# Fitting a helical minibinder to an ASCH domain

The target is an ASCH domain-containing protein from an unclassified Desulfovibrio: MNRFDSPVLISVKPHFSQLIADGKKTVELRKKIPANLIGRMVYIYSTRPDAKIIGFFEVKAVEYLPIEDLWLRVRAVACMNENDFFSYYSKKTTGYAIFFQEFVSLKKPISLCTLRKRKPGFIPPQNYHYINPDELLKGESPKLSL

The starting binder has 73 residues: DDDDRDAEDAMAVFMILHGLYKNGVSPTRAARLANRIVDDETSARERARYKRELKAFFRDHGLEMLDYYVDRR

Structure prediction before any mutation:
């Protein structure tokens, strides 16, 4: 699977999504990730009250580490206090760090309302899911052939 | 109305960006081009230039269907 197949969509709380958009947070921490993430475009859905896709990053690297090593690896750029980090991983021995260099903001964020107009029944991801641009084209718009 | 226009602009940016990125344009450049099309601060002359550039790129890559989104503004 190459980096151009399907973008991934993840949900991020507004506090953290803003830190990413400000360039302060350059890592996303997960317990579970999709396969073949390196080089893939990852869109951020900023959860309520924002409720919109705000932009994307391209995954630079993924590291899988024991939790204590992971903390030392990410603490400078995770924008997360130590207690919250270890609480997040309290039932895990290892975790994933998704590194990216640059977040790219959309000039026009895509609201949940807009997403549901284009894809009835759209539910923001609890973990992640793939975006199919053709599904968002439903209606009178031409399809994007791949 | 303005809400519908914003939604259509958002979809146009998304589709233009995706088309550029899938064909090798760096994320930063792709976003700049897509964002400038819907940016109210882009002058009519600049917008026309960006539209010509995008249409030429899409024609060269067999993506003329995306002209639909380029012509939103």
């Amino acid at each position: 699977m190459n980096r151009f197949d399907s973008p991934v969509l993840i949900s991020v709380k507004p506090h953290f999504s803003q830190l990413i958009a400000d360039g302060k947070k350059t890592v996303e921490l997960r317990k579970k990730i999709p396969a073949n993430l390196i080089g893939r475009m990852v869109y951020i859905y900023s959860t309520r009250p924002d409720a919109k896709i705000i932009g994307f990053f391209e995954v630079k690297a993924v590291e899988y580490l024991p939790i204590e090593d992971l903390w030392l690896r990410v603490r400078a750029v995770a924008c997360m206090n130590e207690n919250d980090f270890f609480s997040y991983y309290s039932k895990k021995t290892t975790g994933y760090a998704i590194f990216f260099q640059e977040f790219v903001s959309l000039k026009k964020p895509i609201s949940l309302c807009t997403l549901r107009k284009r894809k009835p029944g759209f539910i923001p991801p609890q973990n992640y899911h793939y975006i199919n641009p053709d599904e968002l084209l439903k209606g009178e718009s031409p399809k994007l052939s791949l | 109305d303005d809400d519908d226009r914003d939604a259509e602009d958002a979809m146009a940016v998304f589709m233009i960006l995706h088309g550029l990125y899938k064909n090798g344009v760096s994320p930063t450049r792709a976003a700049r081009l897509a964002n400038r099309i819907v940016d109210d601060e882009t002058s009519a002359r600049e917008r026309a230039r960006y539209k010509r550039e995008l249409k030429a790129f899409f024609r060269d890559h067999g993506l003329e269907m995306l002209d639909y989104y380029v012509d939103r503004r």

Binder helix 1 lies across a largely hydrophobic target surface that includes Tyr43, Phe56, Ile110, Pro133 and Leu136. Helix 2 runs toward the target loop bearing Lys107 and Lys108, and helix 4 meets the target's C-terminal tail. All structures and binding outcomes described here come from computation, and none has been measured. Each mutant is compared with the baseline, the best design up to that point.

## The lysine loop and its neighbours

The first mutant, N35D/D39I, is expected to be a weaker binder. In the baseline, binder Asn35 hydrogen-bonds to the backbone of target Ser105 and Lys107, while binder Asp39 forms a salt bridge with that lysine. The swaps remove an amide donor and the bridging charge, though the mutant cannot be placed reliably enough to say which matters.

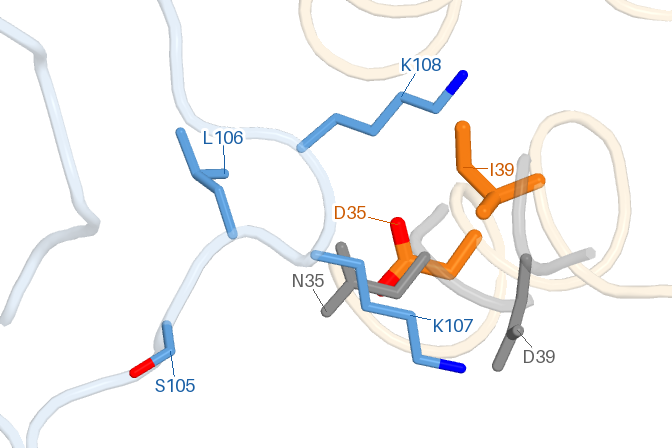
N35D/D39I beside target Ser105 to Lys108, with old side chains in gray, new ones in orange and target residues in blue. In every panel, a dashed line is a polar contact in that particular model; the description keeps to bonds found in a majority of the models.

A10D/L17H is predicted to impair binding severely. Binder Ala10 originally rests against target Lys108 and Ile110, and binder Leu17 against target Tyr43 and Phe56. No dependable binding mode emerges, plausibly because polar groups must shed water to enter these nonpolar contacts.

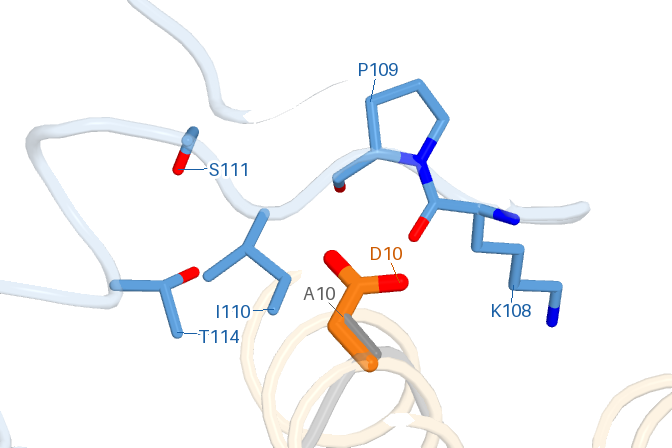
A10D near target Lys108, Ile110 and Thr114.

With T28I, the modelled interface improves greatly. Binder Thr28 only grazes target Glu102 and Val104, whereas isoleucine packs against both, and binder Arg32 gains a salt bridge to Glu102. The larger, nonpolar side chain probably covers this patch better, outweighing a few contacts lost elsewhere. T28I joins the baseline.

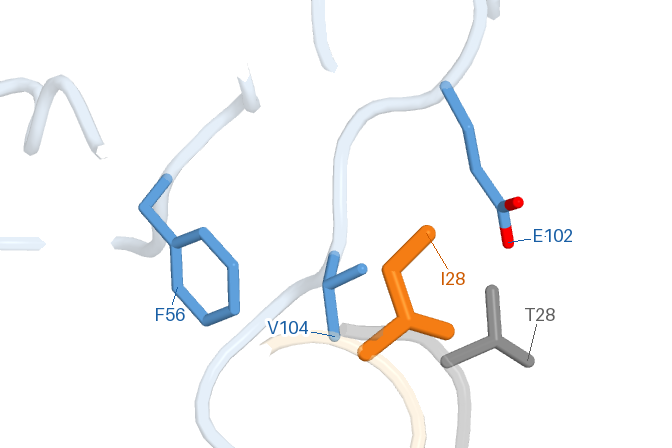
T28I with target Phe56, Glu102 and Val104.

## The rim of the site

K22M leaves predicted binding about the same and is set aside. Binder Lys22 touches target Phe4 and pairs with Asp134, while methionine instead meets target Pro133 and Leu137. The exchange of a salt bridge for nonpolar packing appears roughly even.

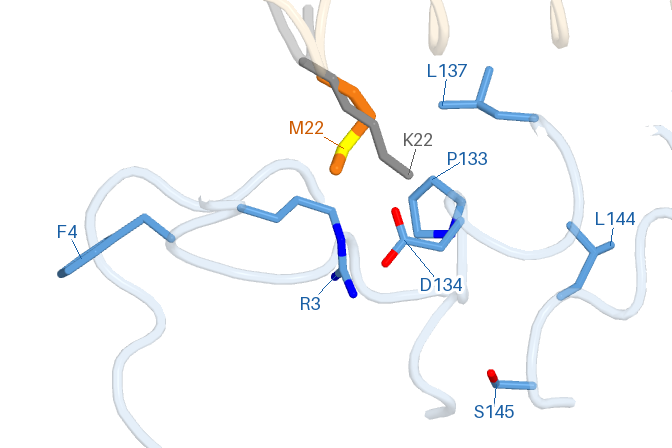
K22M among target Phe4, Pro133, Asp134 and Leu137.

For L66I, the predicted effect is neutral, so the baseline keeps leucine. The branched isoleucine loses steady contact with target Leu144, while binder Phe14 picks up target Leu137. Either the lost contact matters little or the gain offsets it.

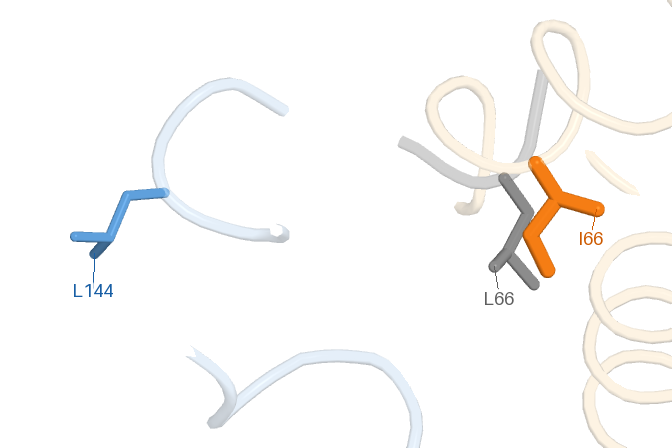
L66I beside target Leu144.

## The strands and the flanking contacts

P27K is expected to hurt badly. Binder Pro27, at the start of helix 2, sits against the target strand residues Met41, Phe56 and Glu58. The mutant has no trustworthy pose, suggesting that a long, charged lysine cannot stand in for the compact ring, even with a glutamate nearby.

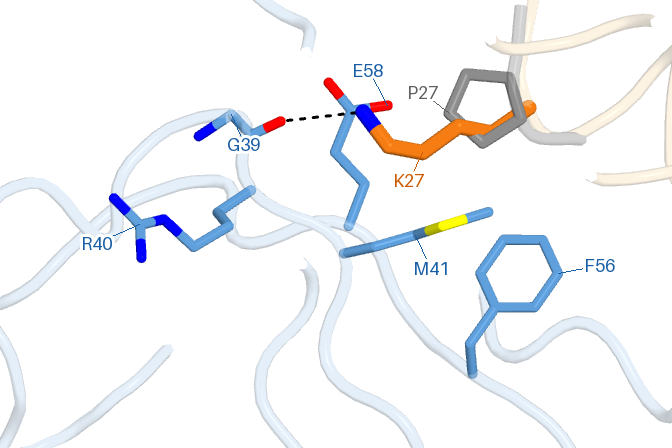
P27K with target Met41, Phe56 and Glu58.

The predicted effect of A7K/L17S/N23M is strongly negative. In the baseline, binder Ala7 meets target Thr114, binder Leu17 covers target Phe56, and binder Asn23 just brushes target Phe4. Serine would offer the aromatic ring little packing, but with three swaps and an uncertain pose, the cause cannot be isolated.

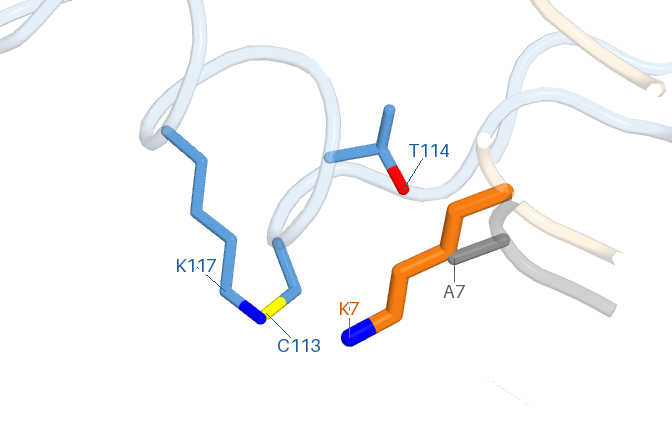
A7K near target Cys113, Thr114 and Lys117.

N35D/D39E/M65P is expected to be a much weaker binder. It alters binder Asn35 and Asp39, which hold target Lys107, and binder Met65, which lies against target Leu144. Glutamate preserves the charge at 39, yet no convincing complex forms. Both the missing amide and a proline within helix 4 could contribute.

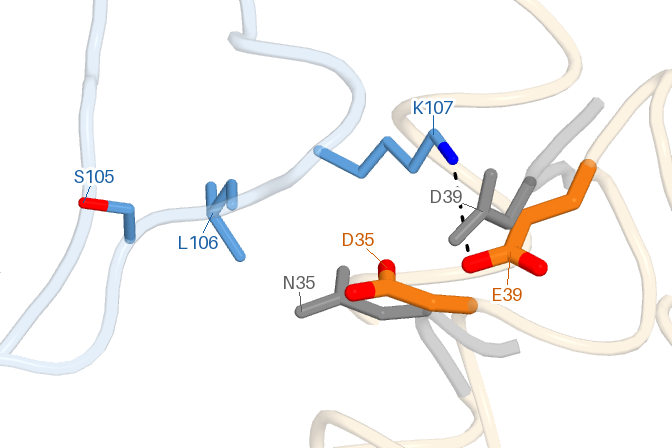
N35D/D39E alongside target Ser105, Leu106 and Lys107.

Under A7F/L17R, the modelled interface deteriorates sharply. A bulky ring replaces the binder's methyl group beside target Thr114, and a charged arginine replaces its leucine on target Phe56. Crowding or charge burial may explain why this mutant cannot be positioned with confidence.

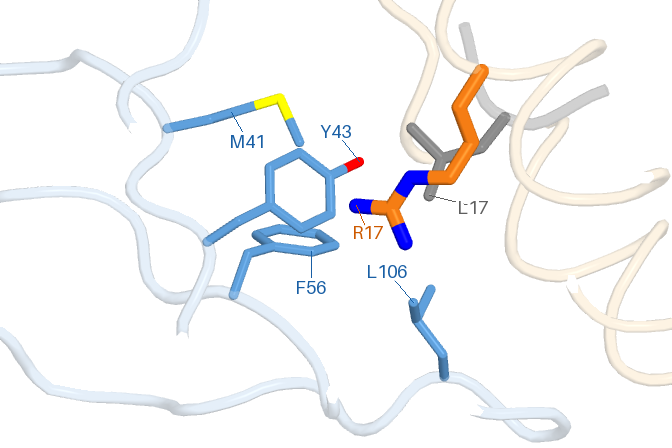
L17R, laid onto the earlier design's pose, with target Met41, Tyr43, Phe56 and Leu106.

## The tail and the hydrophobic centre

Y68Q/Y69F is predicted to improve binding. Binder Tyr68 has no stable partner, and Tyr69 only skims target Arg118 and Leu137. After the swaps the binder shifts, with its Phe69 against target Leu144 and its Gln68 lightly touching target Ser145. Binder Leu17 and Tyr21 also gain target Met41 and Pro7, respectively, though binder His18 loses a hydrogen bond to target Tyr43. A ring without a hydroxyl plausibly suits the tail's leucine, but neither swap is tested alone. Both are carried forward.

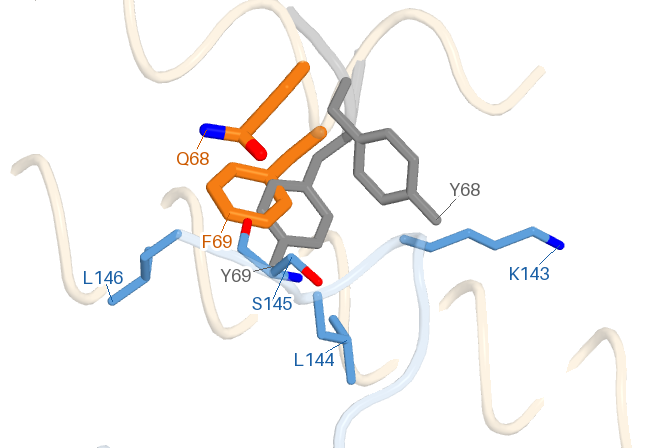
Y68Q/Y69F near target Lys143 to Leu146, with the old binder laid onto the new pose.

F14D/R72H has a large negative predicted effect. Binder Phe14 nestles among target Tyr43, Ile110, Pro133 and Leu136, whereas aspartate, in a shifted pose, scarcely reaches target Leu136 to Lys138. Binder position 72 makes no lasting contact in either form, so replacing the hydrophobic ring with a charge is the likelier cause.

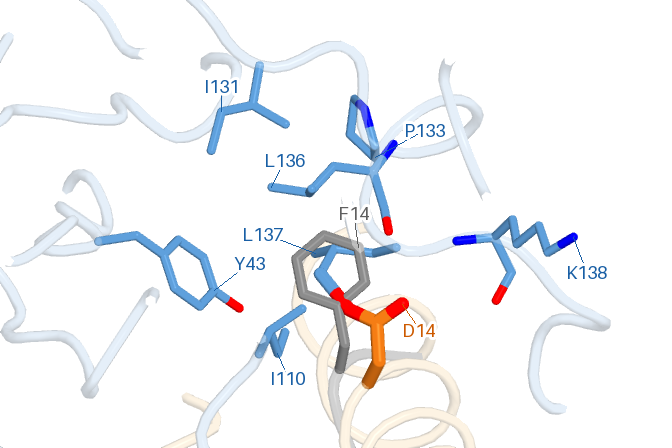
F14D with target Tyr43, Ile110, Pro133 and Leu136.

E8D/D9N/L17V is expected to hurt. Binder Asp8 gains a salt bridge with target Arg118 but approaches the like-charged Glu140. Binder position 9 trades its salt bridge to target Lys108 for a hydrogen bond to the Ser145 backbone, and binder Val17 keeps target Phe56 but loses Met41. The new contacts apparently fail to repay these costs.

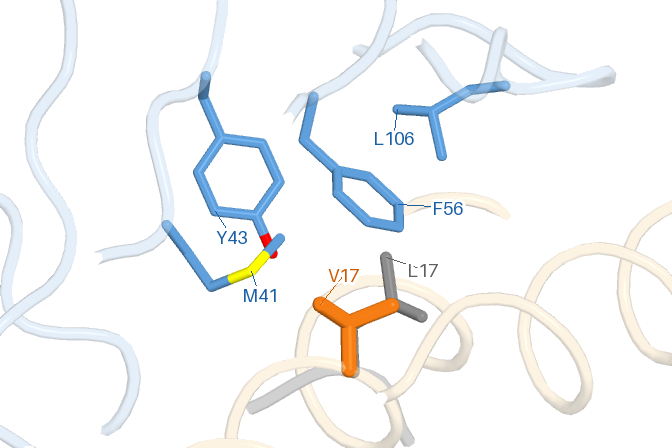
L17V beside target Met41, Tyr43 and Phe56.

With F14Y/M15W/N35D, binding is predicted to be greatly impaired. Binder Tyr14 and Trp15 keep the partners of the residues they replace, while binder Asp35 retains the hydrogen bond to target Lys107 and loses the one to Ser105. Even with some packing rearranged elsewhere, the contacts do not fully explain so large a decline.

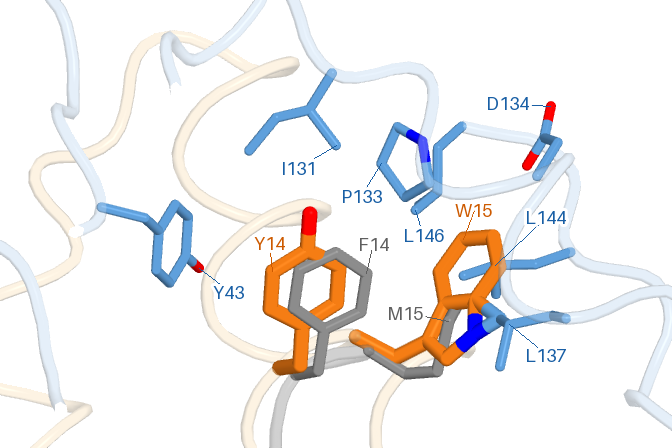
F14Y/M15W among target Tyr43, Pro133, Leu137 and Leu144.

## Along helices 1 and 2

D9E/H18T/K22M is expected to be a stronger binder. The longer binder Glu9 keeps the salt bridge to target Lys108 and also hydrogen-bonds to Ser145 in the tail. Where binder His18 touched only target Pro133, threonine adds Pro7 and a hydrogen bond to Tyr43. Binder Met22 lies against both target prolines, replacing a lysine that by now has no steady partner. K22M alone was neutral in an earlier baseline, so the gain may depend on its companions or the changed pose. All three enter the baseline.

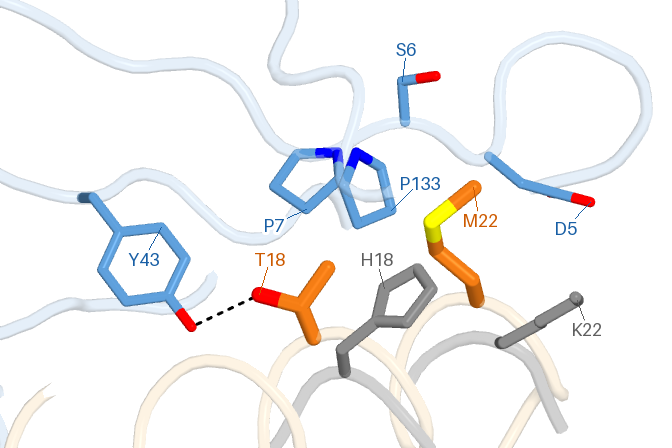
H18T/K22M with target Pro7, Tyr43 and Pro133.

F14I/L54E makes the modelled interface deteriorate markedly. Binder Ile14 still meets target Tyr43 and Ile110 but misses Ile131 and Leu136, while binder position 54 loses a faint contact with target Leu144. The binder shifts, and its Asp6 releases target Lys108. Hydrophobicity alone seems insufficient at 14, although the new glutamate could also disturb helix 3.

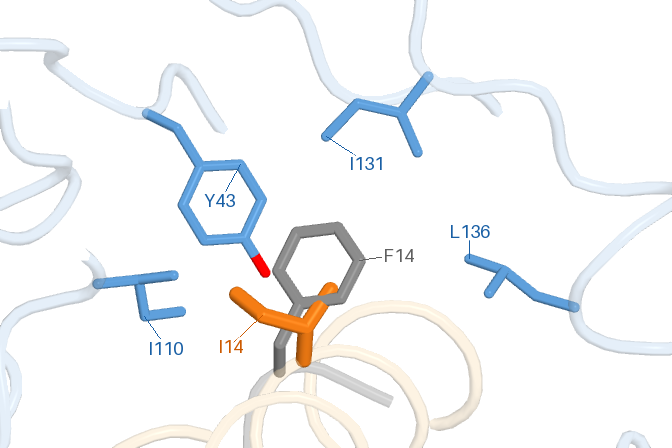
F14I among target Tyr43, Ile110, Ile131 and Leu136.

N35Y/Q68W is expected to hurt considerably. Binder Tyr35 keeps the hydrogen bond to target Lys107 but not to Ser105. Binder Trp68 leans on target Arg118, giving up the hydrogen bonds that glutamine now makes to target Ser141 and Lys143. The pose moves and binder Ile28 leaves target Phe56 and Val104, perhaps to accommodate the two large rings.

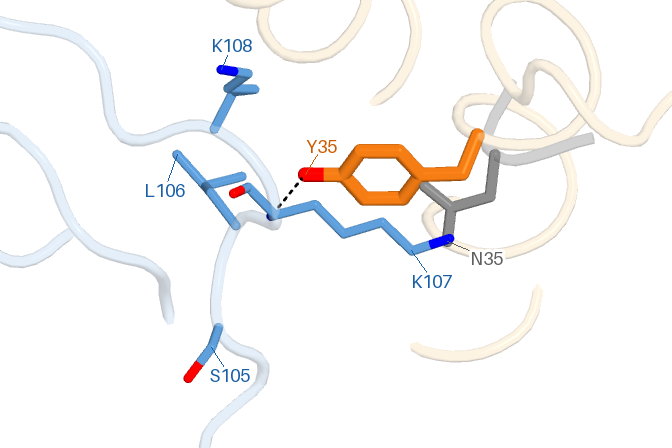
N35Y beside target Ser105 to Lys108, with the old binder laid onto the new pose.

D6W/E9H brings no appreciable change in predicted binding and is not kept. Both binder positions lose their salt bridges to target Lys108, but both new rings pack against that lysine. The histidine also hydrogen-bonds to it and touches target Leu146 in place of Ser145. Packing and hydrogen bonding can apparently substitute for charge pairing here.

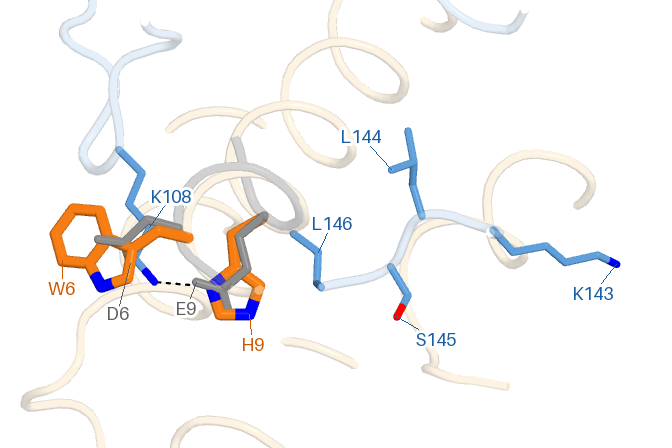
D6W/E9H with target Lys108, Ser145 and Leu146.

F14W/Y21R is expected to be a far weaker binder. In a shifted pose, binder Trp14 hydrogen-bonds to target Tyr43 and reaches Ile53 and Leu115, while losing Leu136. Binder Tyr21 had spanned target Asp5, Ser6, Pro7, Arg40 and Met41, with a hydrogen bond to the Asp5 backbone; arginine retains only Met41. Losing that broad contact is a plausible cause, though the tryptophan's bulk may contribute.

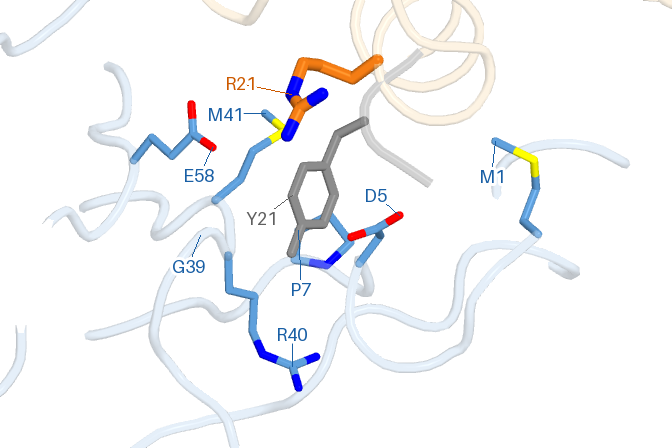
Y21R near target Asp5, Pro7, Arg40 and Met41.

For E8A/A10D/F14M, the predicted effect is negative. Binder Ala8 lacks glutamate's contacts with target Pro142 and Lys143, and binder Asp10 loses alanine's seat on target Lys108 and Ile110. Binder Met14 stays in the hydrophobic pocket, exchanging target Leu136 for Ile53. Binder Asp6 and Ala7 also lose their partners, suggesting that the start of helix 1 loosens.

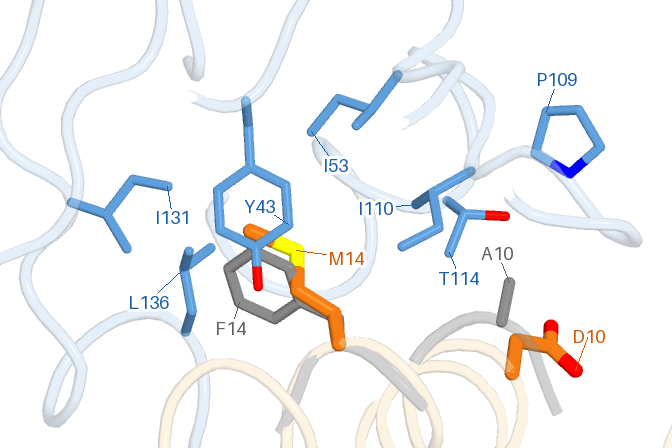
A10D/F14M with target Tyr43, Ile53, Ile110, Thr114 and Leu136.

## The interface as a whole

The best design carries D9E/H18T/K22M/T28I/Y68Q/Y69F and is expected to be a much stronger binder than the start, with a confidently modelled interface.

Its sequence is: DDDDRDAEEAMAVFMILTGLYMNGVSPIRAARLANRIVDDETSARERARYKRELKAFFRDHGLEMLDQFVDRR

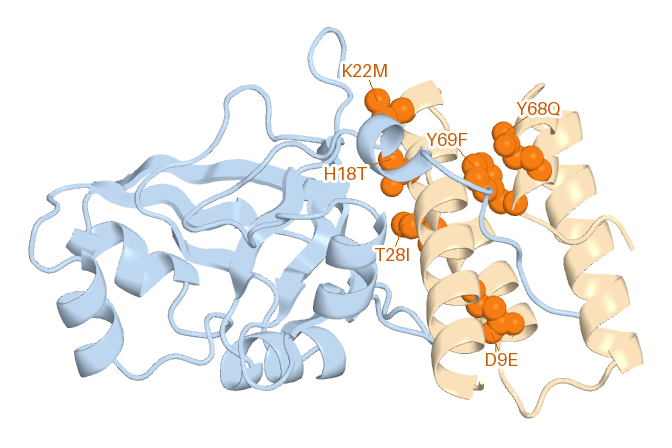
The final complex, with the target in pale blue, the binder in pale orange and side chains that differ from the start as orange spheres.

The predictions favor a largely nonpolar face on helix 1. Binder Phe14 fills the pocket of target Tyr43, Ile110, Ile131 and Leu136, flanked by the binder's small Ala10, its Leu17 on target Phe56, and its Tyr21 across the target's N-terminal loop. On helix 2, they favor compact Pro27, the amide of Asn35 facing the target backbone, and hydrophobic Ile28, the only gain traced to a single swap.

Around this core, the binder's Glu9, Thr18 and Met22 are favored as one group, and its Gln68 and Phe69 as another, adding hydrogen bonds and packing at the target's tail, Tyr43 and nearby prolines. Target Lys108 appears to accept either acidic partners or rings that pack and hydrogen-bond.

The predictions argue against charged or polar replacements at binder positions 10, 14 and 17, long basic side chains at 21 and 27, reshaping Phe14, and giving up Asn35. Apart from P27K, these warnings come from combined swaps, so each position's individual share remains an inference.